Mutating a nanobody against a periplasmic or secreted lipoprotein

A methionine near the end of the target chain lay against side chains from the starting nanobody's CDR1, CDR3 and framework. The target, a periplasmic or secreted lipoprotein or possibly one domain of it, also presented a proline-rich loop and charged helical surfaces. Everything said here about structure and binding was computed, not measured.

Target sequence: MPRLPPVSGQDLVRALKRLGFHEISQRGSHVKLRNGDTLCIVPLHRDLKKGTMAGILRQAKLSSEDVLKALMQ

Starting nanobody, numbered sequentially: DVQLVESGGGLVQPGGSLRLSCAASGFTLSSRLAGWFRQAPGKEREFIGAIVPGDGSTYYEVSEKGRFTISRDNSKNTLYLQMNSLRPEDTAVYYCAAWVRIGDSPSEVYWGQGTLVTVSS

Co-folded model of the target and the binder:
Amino acid sequence: MPRLPPVSGQDLVRALKRLGFHEISQRGSHVKLRNGDTLCIVPLHRDLKKGTMAGILRQAKLSSEDVLKALMQ
Amino acid sequence: DVQLVESGGGLVQPGGSLRLSCAASGFTLSSRLAGWFRQAPGKEREFIGAIVPGDGSTYYEVSEKGRFTISRDNSKNTLYLQMNSLRPEDTAVYYCAAWVRIGDSPSEVYWGQGTLVTVSS
Repeated sequence: MPRLPPVSGQDLVRALKRLGFHEISQRGSHVKLRNGDTLCIVPLHRDLKKGTMAGILRQAKLSSEDVLKALMQ
Repeated sequence: DVQLVESGGGLVQPGGSLRLSCAASGFTLSSRLAGWFRQAPGKEREFIGAIVPGDGSTYYEVSEKGRFTISRDNSKNTLYLQMNSLRPEDTAVYYCAAWVRIGDSPSEVYWGQGTLVTVSS
């Protein structure tokens, strides 16, 4: 399974929207997104740490491959 | 200035092989997500595969069944697509692309102009 490149929170939000998520709220530097019954929270940091990214993908029920393809669209 | 220039396309018989090249300038290819796409006449652009920054792990769309191989030569800042066992349905314009952030701007996908591969039967 490929490793994702370094991404910003804004880049990840953009990728999540391409994957069917919608922004439902923002609290400070954190954006909450929903796709059906699935929720995830993305901090709008310039460079998301690897552990934070893994946690967000787990919340979103997405693979790194899903996000990799969405980043290039 | 980010630039991607594909080369190596041409006319090839079914069953043949080609290696496409993508010379990158304006950024370090090994530090970016990069990959190959193709577009056949009248069809949407189709993802082939990608190579990740760092260790150069690759990911391919399953439909290619191992006929295509992506590699990178960091000393030449060049991406490659090795295509084997070519079929007429592989006829398309092949594009390389890279996901690049410049300064504080959002990351963008940059595309080459494409190189035509024709597989005639």

The methionine, target Met72, touched binder Leu33, Phe37 and Val109. Each variant was made from the best design so far, called the reference, and compared with it.

1. W99R replaced a CDR3 tryptophan that touched target Pro5, Val7, Asp11 and Leu71 and hydrogen-bonded to the Leu71 backbone. Once it was in the sequence, predicted affinity was higher, and the variant became the reference. Arg99 kept the Leu71 contacts but lay near the like charges of target Arg14 and Arg18, while binder Asp55 gained a salt bridge to target Arg3. These mixed changes did not clearly explain the gain.

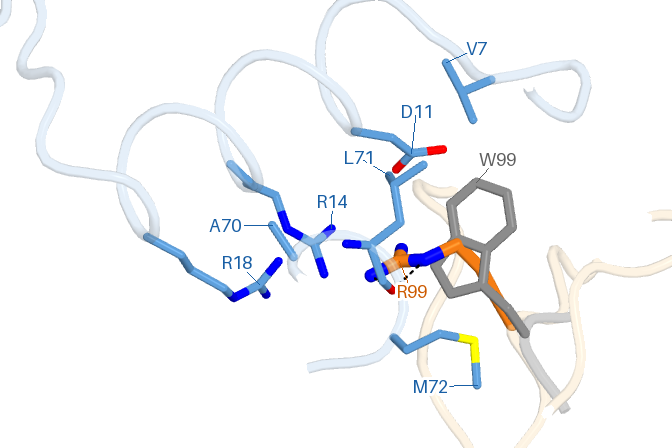
W99R, with the old side chain gray, the new one orange and target residues, including Asp11, Arg14, Arg18 and Leu71, blue. Throughout, dashed lines are the polar contacts of just the one model drawn; the discussion ignores those that don't recur across predictions.

2. A34T/P106R changed a CDR1 alanine that grazed target Met72 and a CDR3 proline that grazed target Gln10, Asp11 and Arg14. This variant was predicted to be a stronger binder than the reference and replaced it. Thr34 added no contact and Arg106 sat near positive Arg14, but binder Ser105 now reached target Ser8 and Gln10, so the benefit may have come from a repositioned loop.

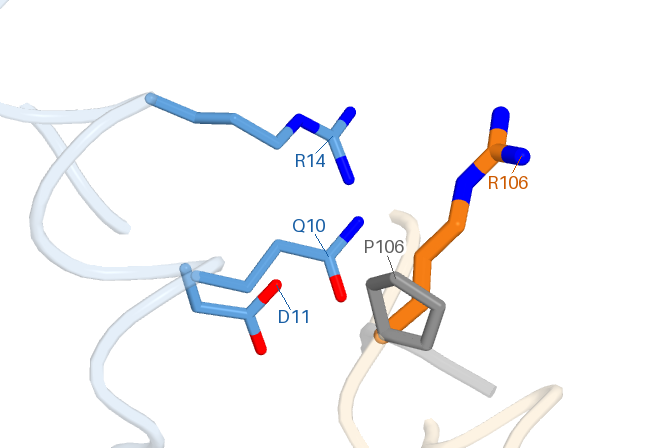
P106R with target Gln10, Asp11 and Arg14.

3. T34D/S107L altered Thr34, at the edge of target Met72, and CDR3 Ser107, which hydrogen-bonded to target Asp11 and Arg14. Modeling suggested that the pair greatly loosened binding, and it was discarded. No reliable bound arrangement emerged. A charge near the hydrophobic patch or extra bulk near Asp11 could have been responsible.

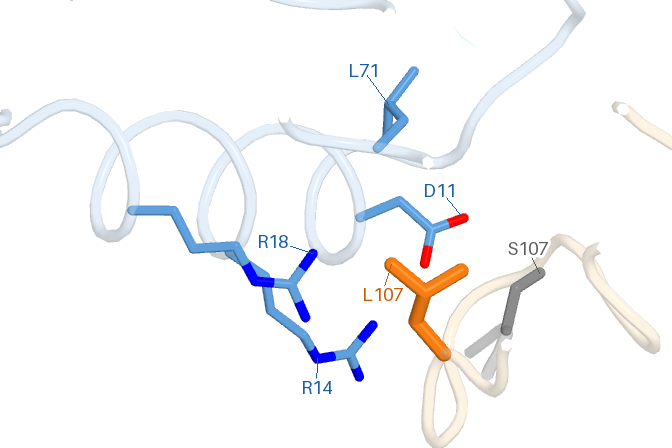
S107L with target Asp11, Arg14, Arg18 and Leu71.

4. In R32S/V52I/I102V/S105T, Arg32 and Ile102 had no lasting target contact, CDR2 Val52 brushed target Arg3 and Leu68, and Ser105 touched target Gln10 and bonded through its backbone to target Ser8. With these mutations in place, predicted affinity rose, and all were carried forward. Ile52 rested on Leu68, while Thr105 hydrogen-bonded to Gln10 and touched target Arg46. Fuller packing may have helped, though no mutation could be credited alone.

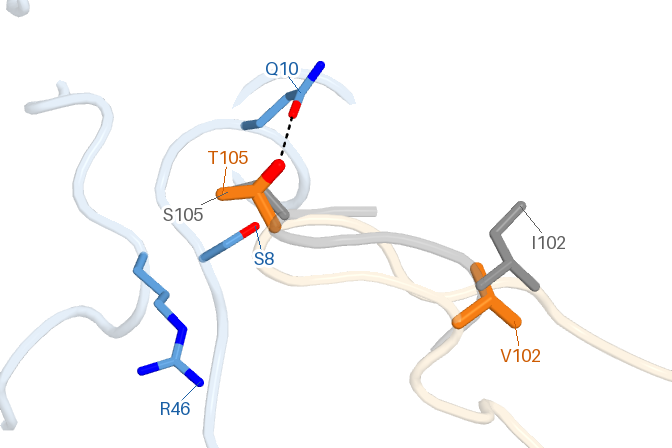
S105T and I102V with target Ser8, Gln10 and Arg46.

5. I52W/R99Y replaced Ile52, on target Leu68, and Arg99, which touched target Leu71 and by now formed a salt bridge with target Asp11. The variant was a weaker predicted binder and was dropped. Trp52 spread over target Pro2, Arg3 and Leu68, and Tyr99 hydrogen-bonded to Asp11, but binder Pro53 left target Pro5. Losing that packing and the salt bridge may have outweighed the new contacts.

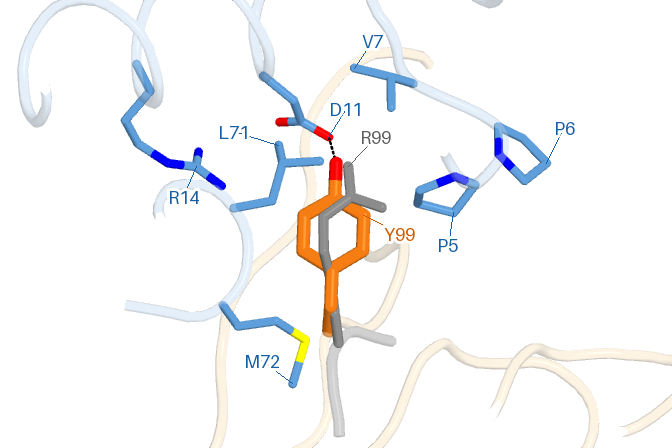
R99Y with target residues including Pro5, Asp11 and Leu71.

6. I52L/P53L changed CDR2 neighbors that lay against target Leu68 and Pro5, respectively. The modeled complex suggested looser binding, so the reference stood. Leu53 touched target Pro5 and Pro6, while Leu52 traded Leu68 for target Arg3. That trade, or the loss of proline's rigidity, was a plausible cost.

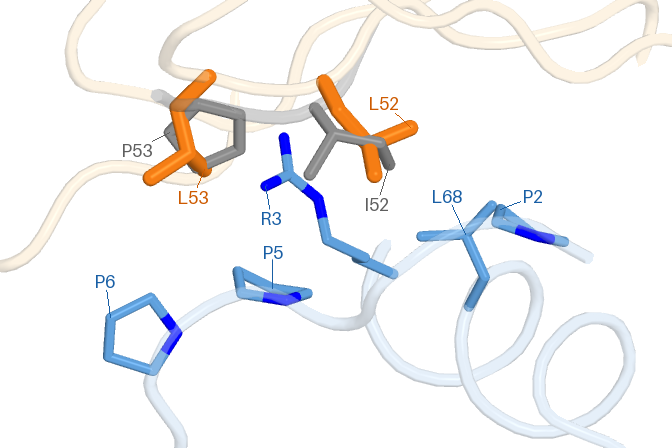
I52L/P53L with target Pro2, Arg3, Pro5, Pro6 and Leu68.

7. D55E/R101N/D104Y/T105R altered Asp55, then without a steady partner; Arg101 and Asp104, salt-bridged to target Asp47 and Arg46, respectively; and Thr105, against target Ser8, Gln10 and Arg46. Once these were introduced, computed affinity was lower, and none was kept. Glu55 paired with target Arg3 and Arg105 bonded to the backbone of target Leu44, but Asn101 and Tyr104 lost contact. The broken CDR3 charge pairs were the likely cause.

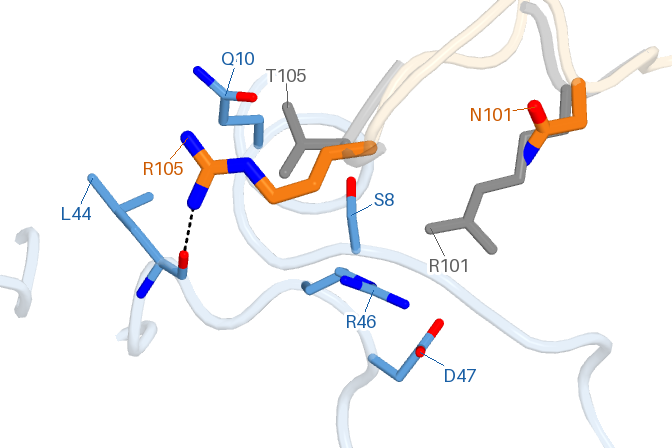
T105R and R101N with target Ser8, Gln10, Leu44, Arg46 and Asp47.

8. R106H replaced the arginine beside the like charge of target Arg14. This variant was predicted to bind about as well as the reference, which stayed. His106 hydrogen-bonded to Arg14, but binder Glu108 lost its salt bridge to that residue, so the effects may have canceled.

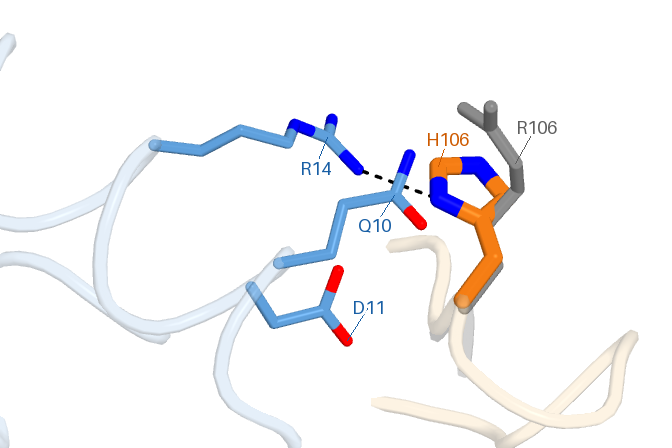
R106H with target Gln10, Asp11 and Arg14.

9. T105G removed the side chain that hydrogen-bonded to target Gln10 and leaned on target Arg46. The model suggested essentially unchanged binding, and threonine was retained. Gly105 still made the backbone bond to target Ser8, implying that the side-chain contacts added little.

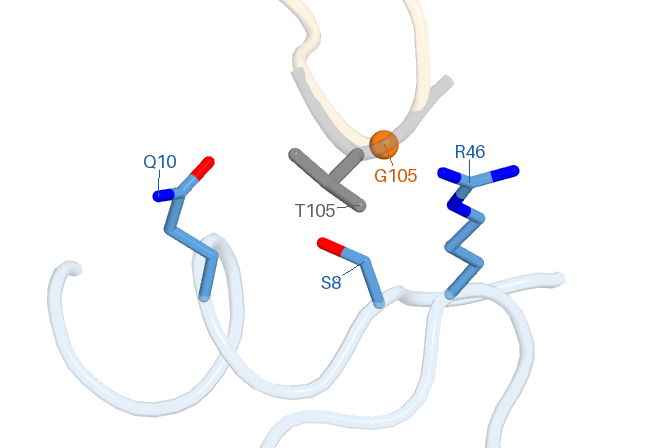
T105G with target Ser8, Gln10 and Arg46.

10. E108Q neutralized the CDR3 glutamate paired with target Arg14. With it in the sequence, expected affinity was about the same, and the reference held. Gln108 had no steady partner, and binder Ser107 lost its backbone bond to Arg14. The salt bridge seemed dispensable, as happens when water competes well for both charges.

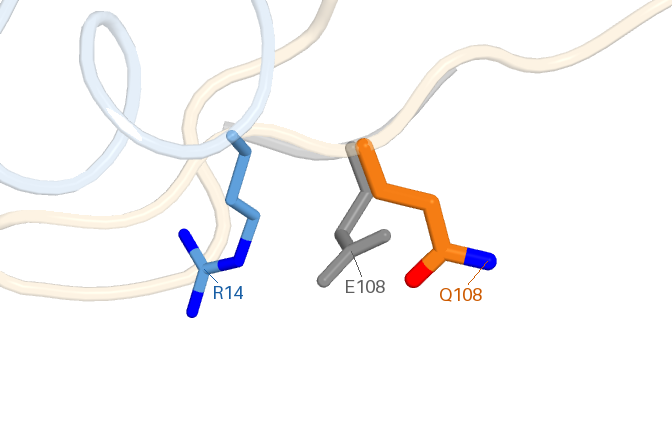
E108Q with target Arg14.

11. R101Y/T105D changed Arg101, paired with target Asp47 and close to target Arg46, and Thr105, against target Ser8, Gln10 and Arg46. The variant was computed to be a weaker binder and was set aside. Tyr101 bonded to the backbone of target Pro6 instead, and Asp105 lost the Gln10 bond. Since glycine had been tolerated at 105, the missing Asp47 salt bridge was the likelier cause, though the added negative charge could also have mattered.

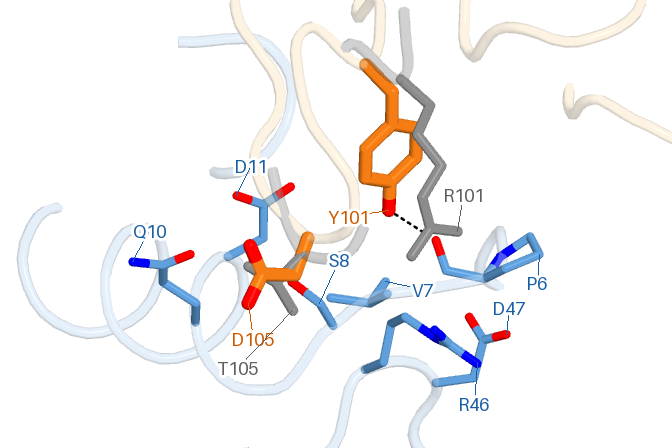
R101Y/T105D with target residues including Pro6, Gln10, Arg46 and Asp47.

12. A98F enlarged a CDR3 alanine that only skimmed target Met72. The modeled complex suggested that it loosened binding, so alanine stayed. Phe98 likewise hardly reached Met72, and the contacts did not explain the loss. The ring may have crowded the nanobody's own structure.

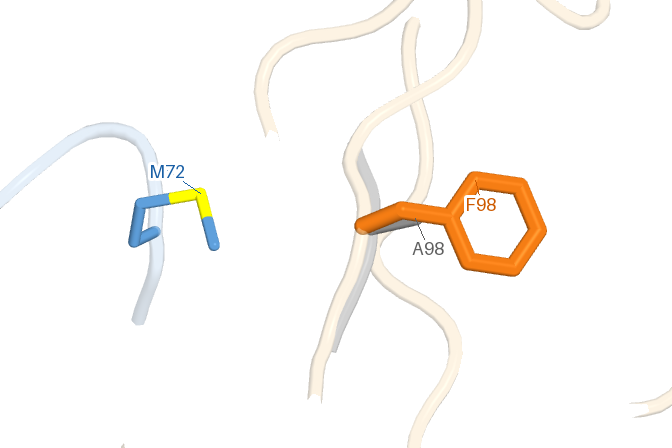
A98F with target Met72.

13. D55E/S57R/T105N/S107T altered unpaired Asp55; Ser57, which brushed target Arg3; Thr105, against target Ser8, Gln10 and Arg46; and Ser107, whose backbone bonded to target Asp11 and Arg14. Once they were in place, predicted affinity fell, and the reference remained. Thr107 added contact with Asp11 and Glu55 grazed Arg3, but Asn105 lost the Gln10 bond and binder Glu108 parted from Arg14. Arg57 also approached positive Arg3, making repulsion one possible cause.

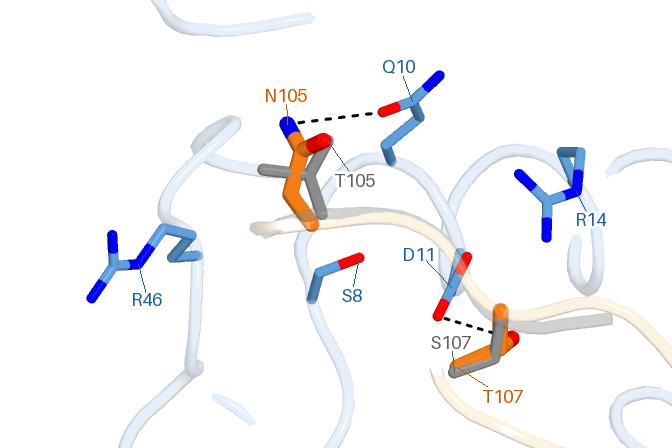
T105N and S107T with target Ser8, Gln10, Asp11, Arg14 and Arg46.

14. L29V/Y59H changed CDR1 Leu29, which had no stable target contact, and CDR2 Tyr59, which lay on target Glu65, Leu68 and Lys69. This variant was a stronger predicted binder and became the reference. His59 touched target Pro2, Glu65 and Leu68 and hydrogen-bonded to Glu65, while binder Ile52 reached target Arg3. The smaller polar ring plausibly suited this spot, although L29V may have contributed.

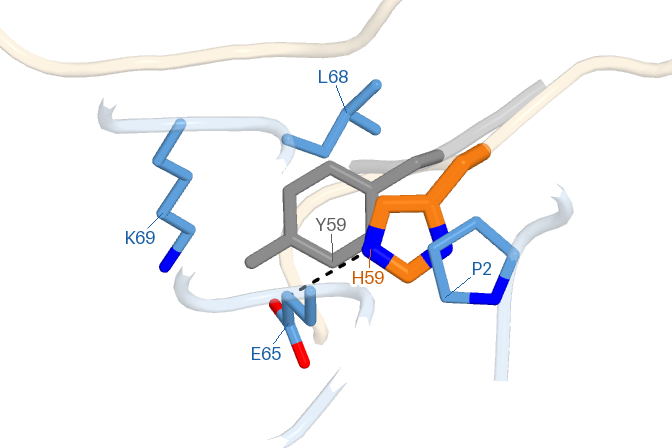
Y59H with target Pro2, Glu65, Leu68 and Lys69.

15. L33F/S107N replaced CDR1 Leu33, nestled among target Pro5, Leu68 and Met72, and Ser107, backbone-bonded to target Asp11 and Arg14. Modeling suggested much looser binding, and both were rejected. Phe33 kept the same partners and Asn107 added contact with Asp11, but binder Ile52 lost target Arg3 and Leu68, and binder Arg106 no longer rested on Arg14. The larger side chains may have wedged the surfaces apart.

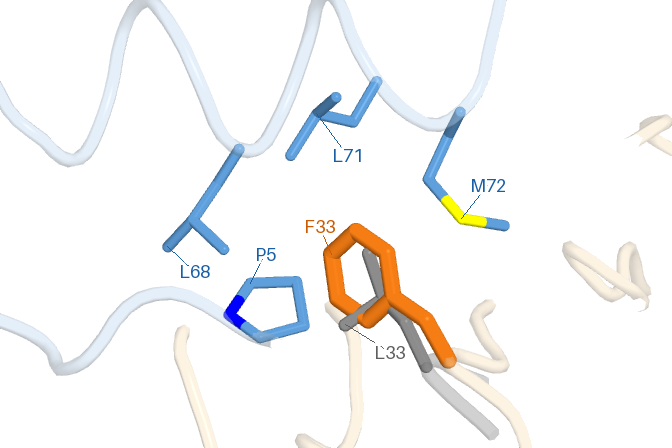
L33F with target Pro5, Leu68, Leu71 and Met72.

16. I52T/T105S shrank Ile52, on target Arg3 and Leu68, and Thr105, against target Ser8, Gln10 and Arg46. With both in the sequence, predicted affinity was lower, and neither was kept. Thr52 scarcely reached its neighbors, and Ser105 held only the Ser8 bond. Given the tolerance for glycine at 105, lost hydrophobic packing at 52 probably mattered more.

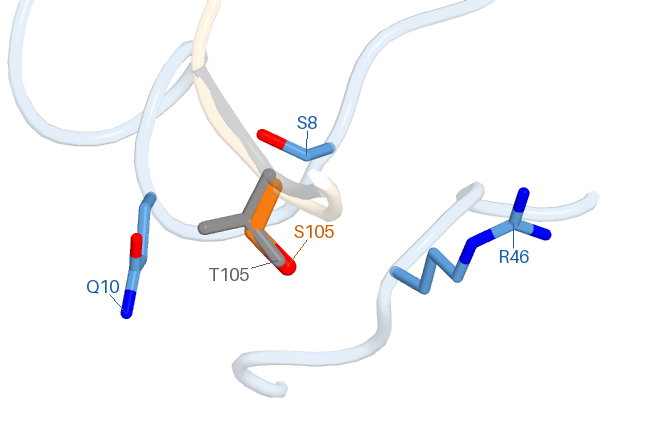
T105S with target Ser8, Gln10 and Arg46.

17. L33W/D55N/A98V/R106F changed Leu33, among target Pro5, Leu68 and Met72; Asp55, again paired with target Arg3; Ala98, skimming Met72; and Arg106, against target Arg14. The variant was predicted to be a far weaker binder and was discarded. It could not be placed on the target with confidence. Overfilling at 33 or 98 would fit the earlier variants, but remained a guess.

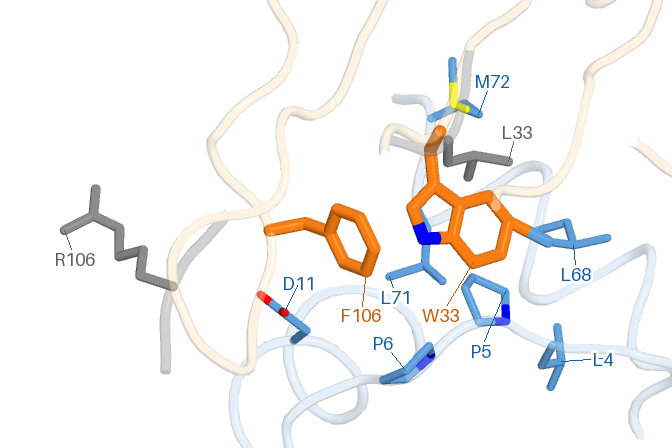
L33W and R106F with target residues including Pro5, Asp11, Leu68 and Met72.

The best design was variant 14, carrying L29V/R32S/A34T/V52I/Y59H/W99R/I102V/S105T/P106R. Its interface was modeled with confidence, and it was predicted to bind far better than the starting nanobody.

Final sequence: DVQLVESGGGLVQPGGSLRLSCAASGFTVSSSLTGWFRQAPGKEREFIGAIIPGDGSTHYEVSEKGRFTISRDNSKNTLYLQMNSLRPEDTAVYYCAARVRVGDTRSEVYWGQGTLVTVSS

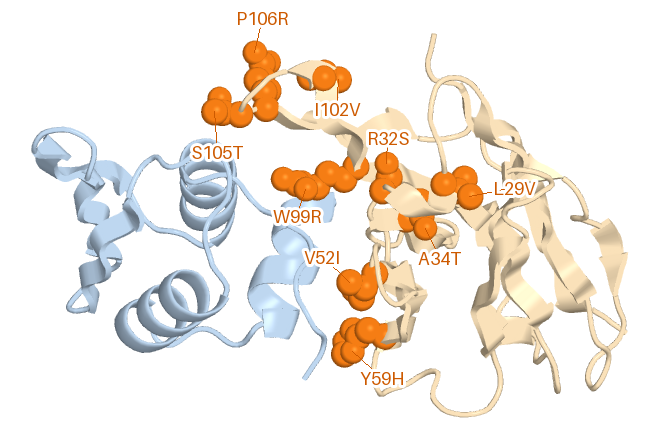
The final complex, with the target pale blue, the binder pale orange and side chains that differ from the start as orange spheres.

The predictions favored moderately sized hydrophobic residues against target Pro5, Leu68 and Met72: binder Leu33, Ile52, Pro53 and Val109. In the unvaried framework, Phe37 also covered Met72, while Phe47 and Glu61 met target Lys69. Around this patch the models favored complementary polar groups, with binder Arg99, Arg101, Asp104 and His59 facing target Asp11, Asp47, Arg46 and Glu65, respectively. Only W99R was shown to help on its own. Binder positions 105 and 107 contributed backbone hydrogen bonds, and single mutations at 105, 106 and 108 were tolerated. The predictions disfavored a large ring at 98 and, on the evidence of combined mutations, extra bulk at 33 or 107, replacement of Ile52, and loss of the charges at 99, 101 and 104.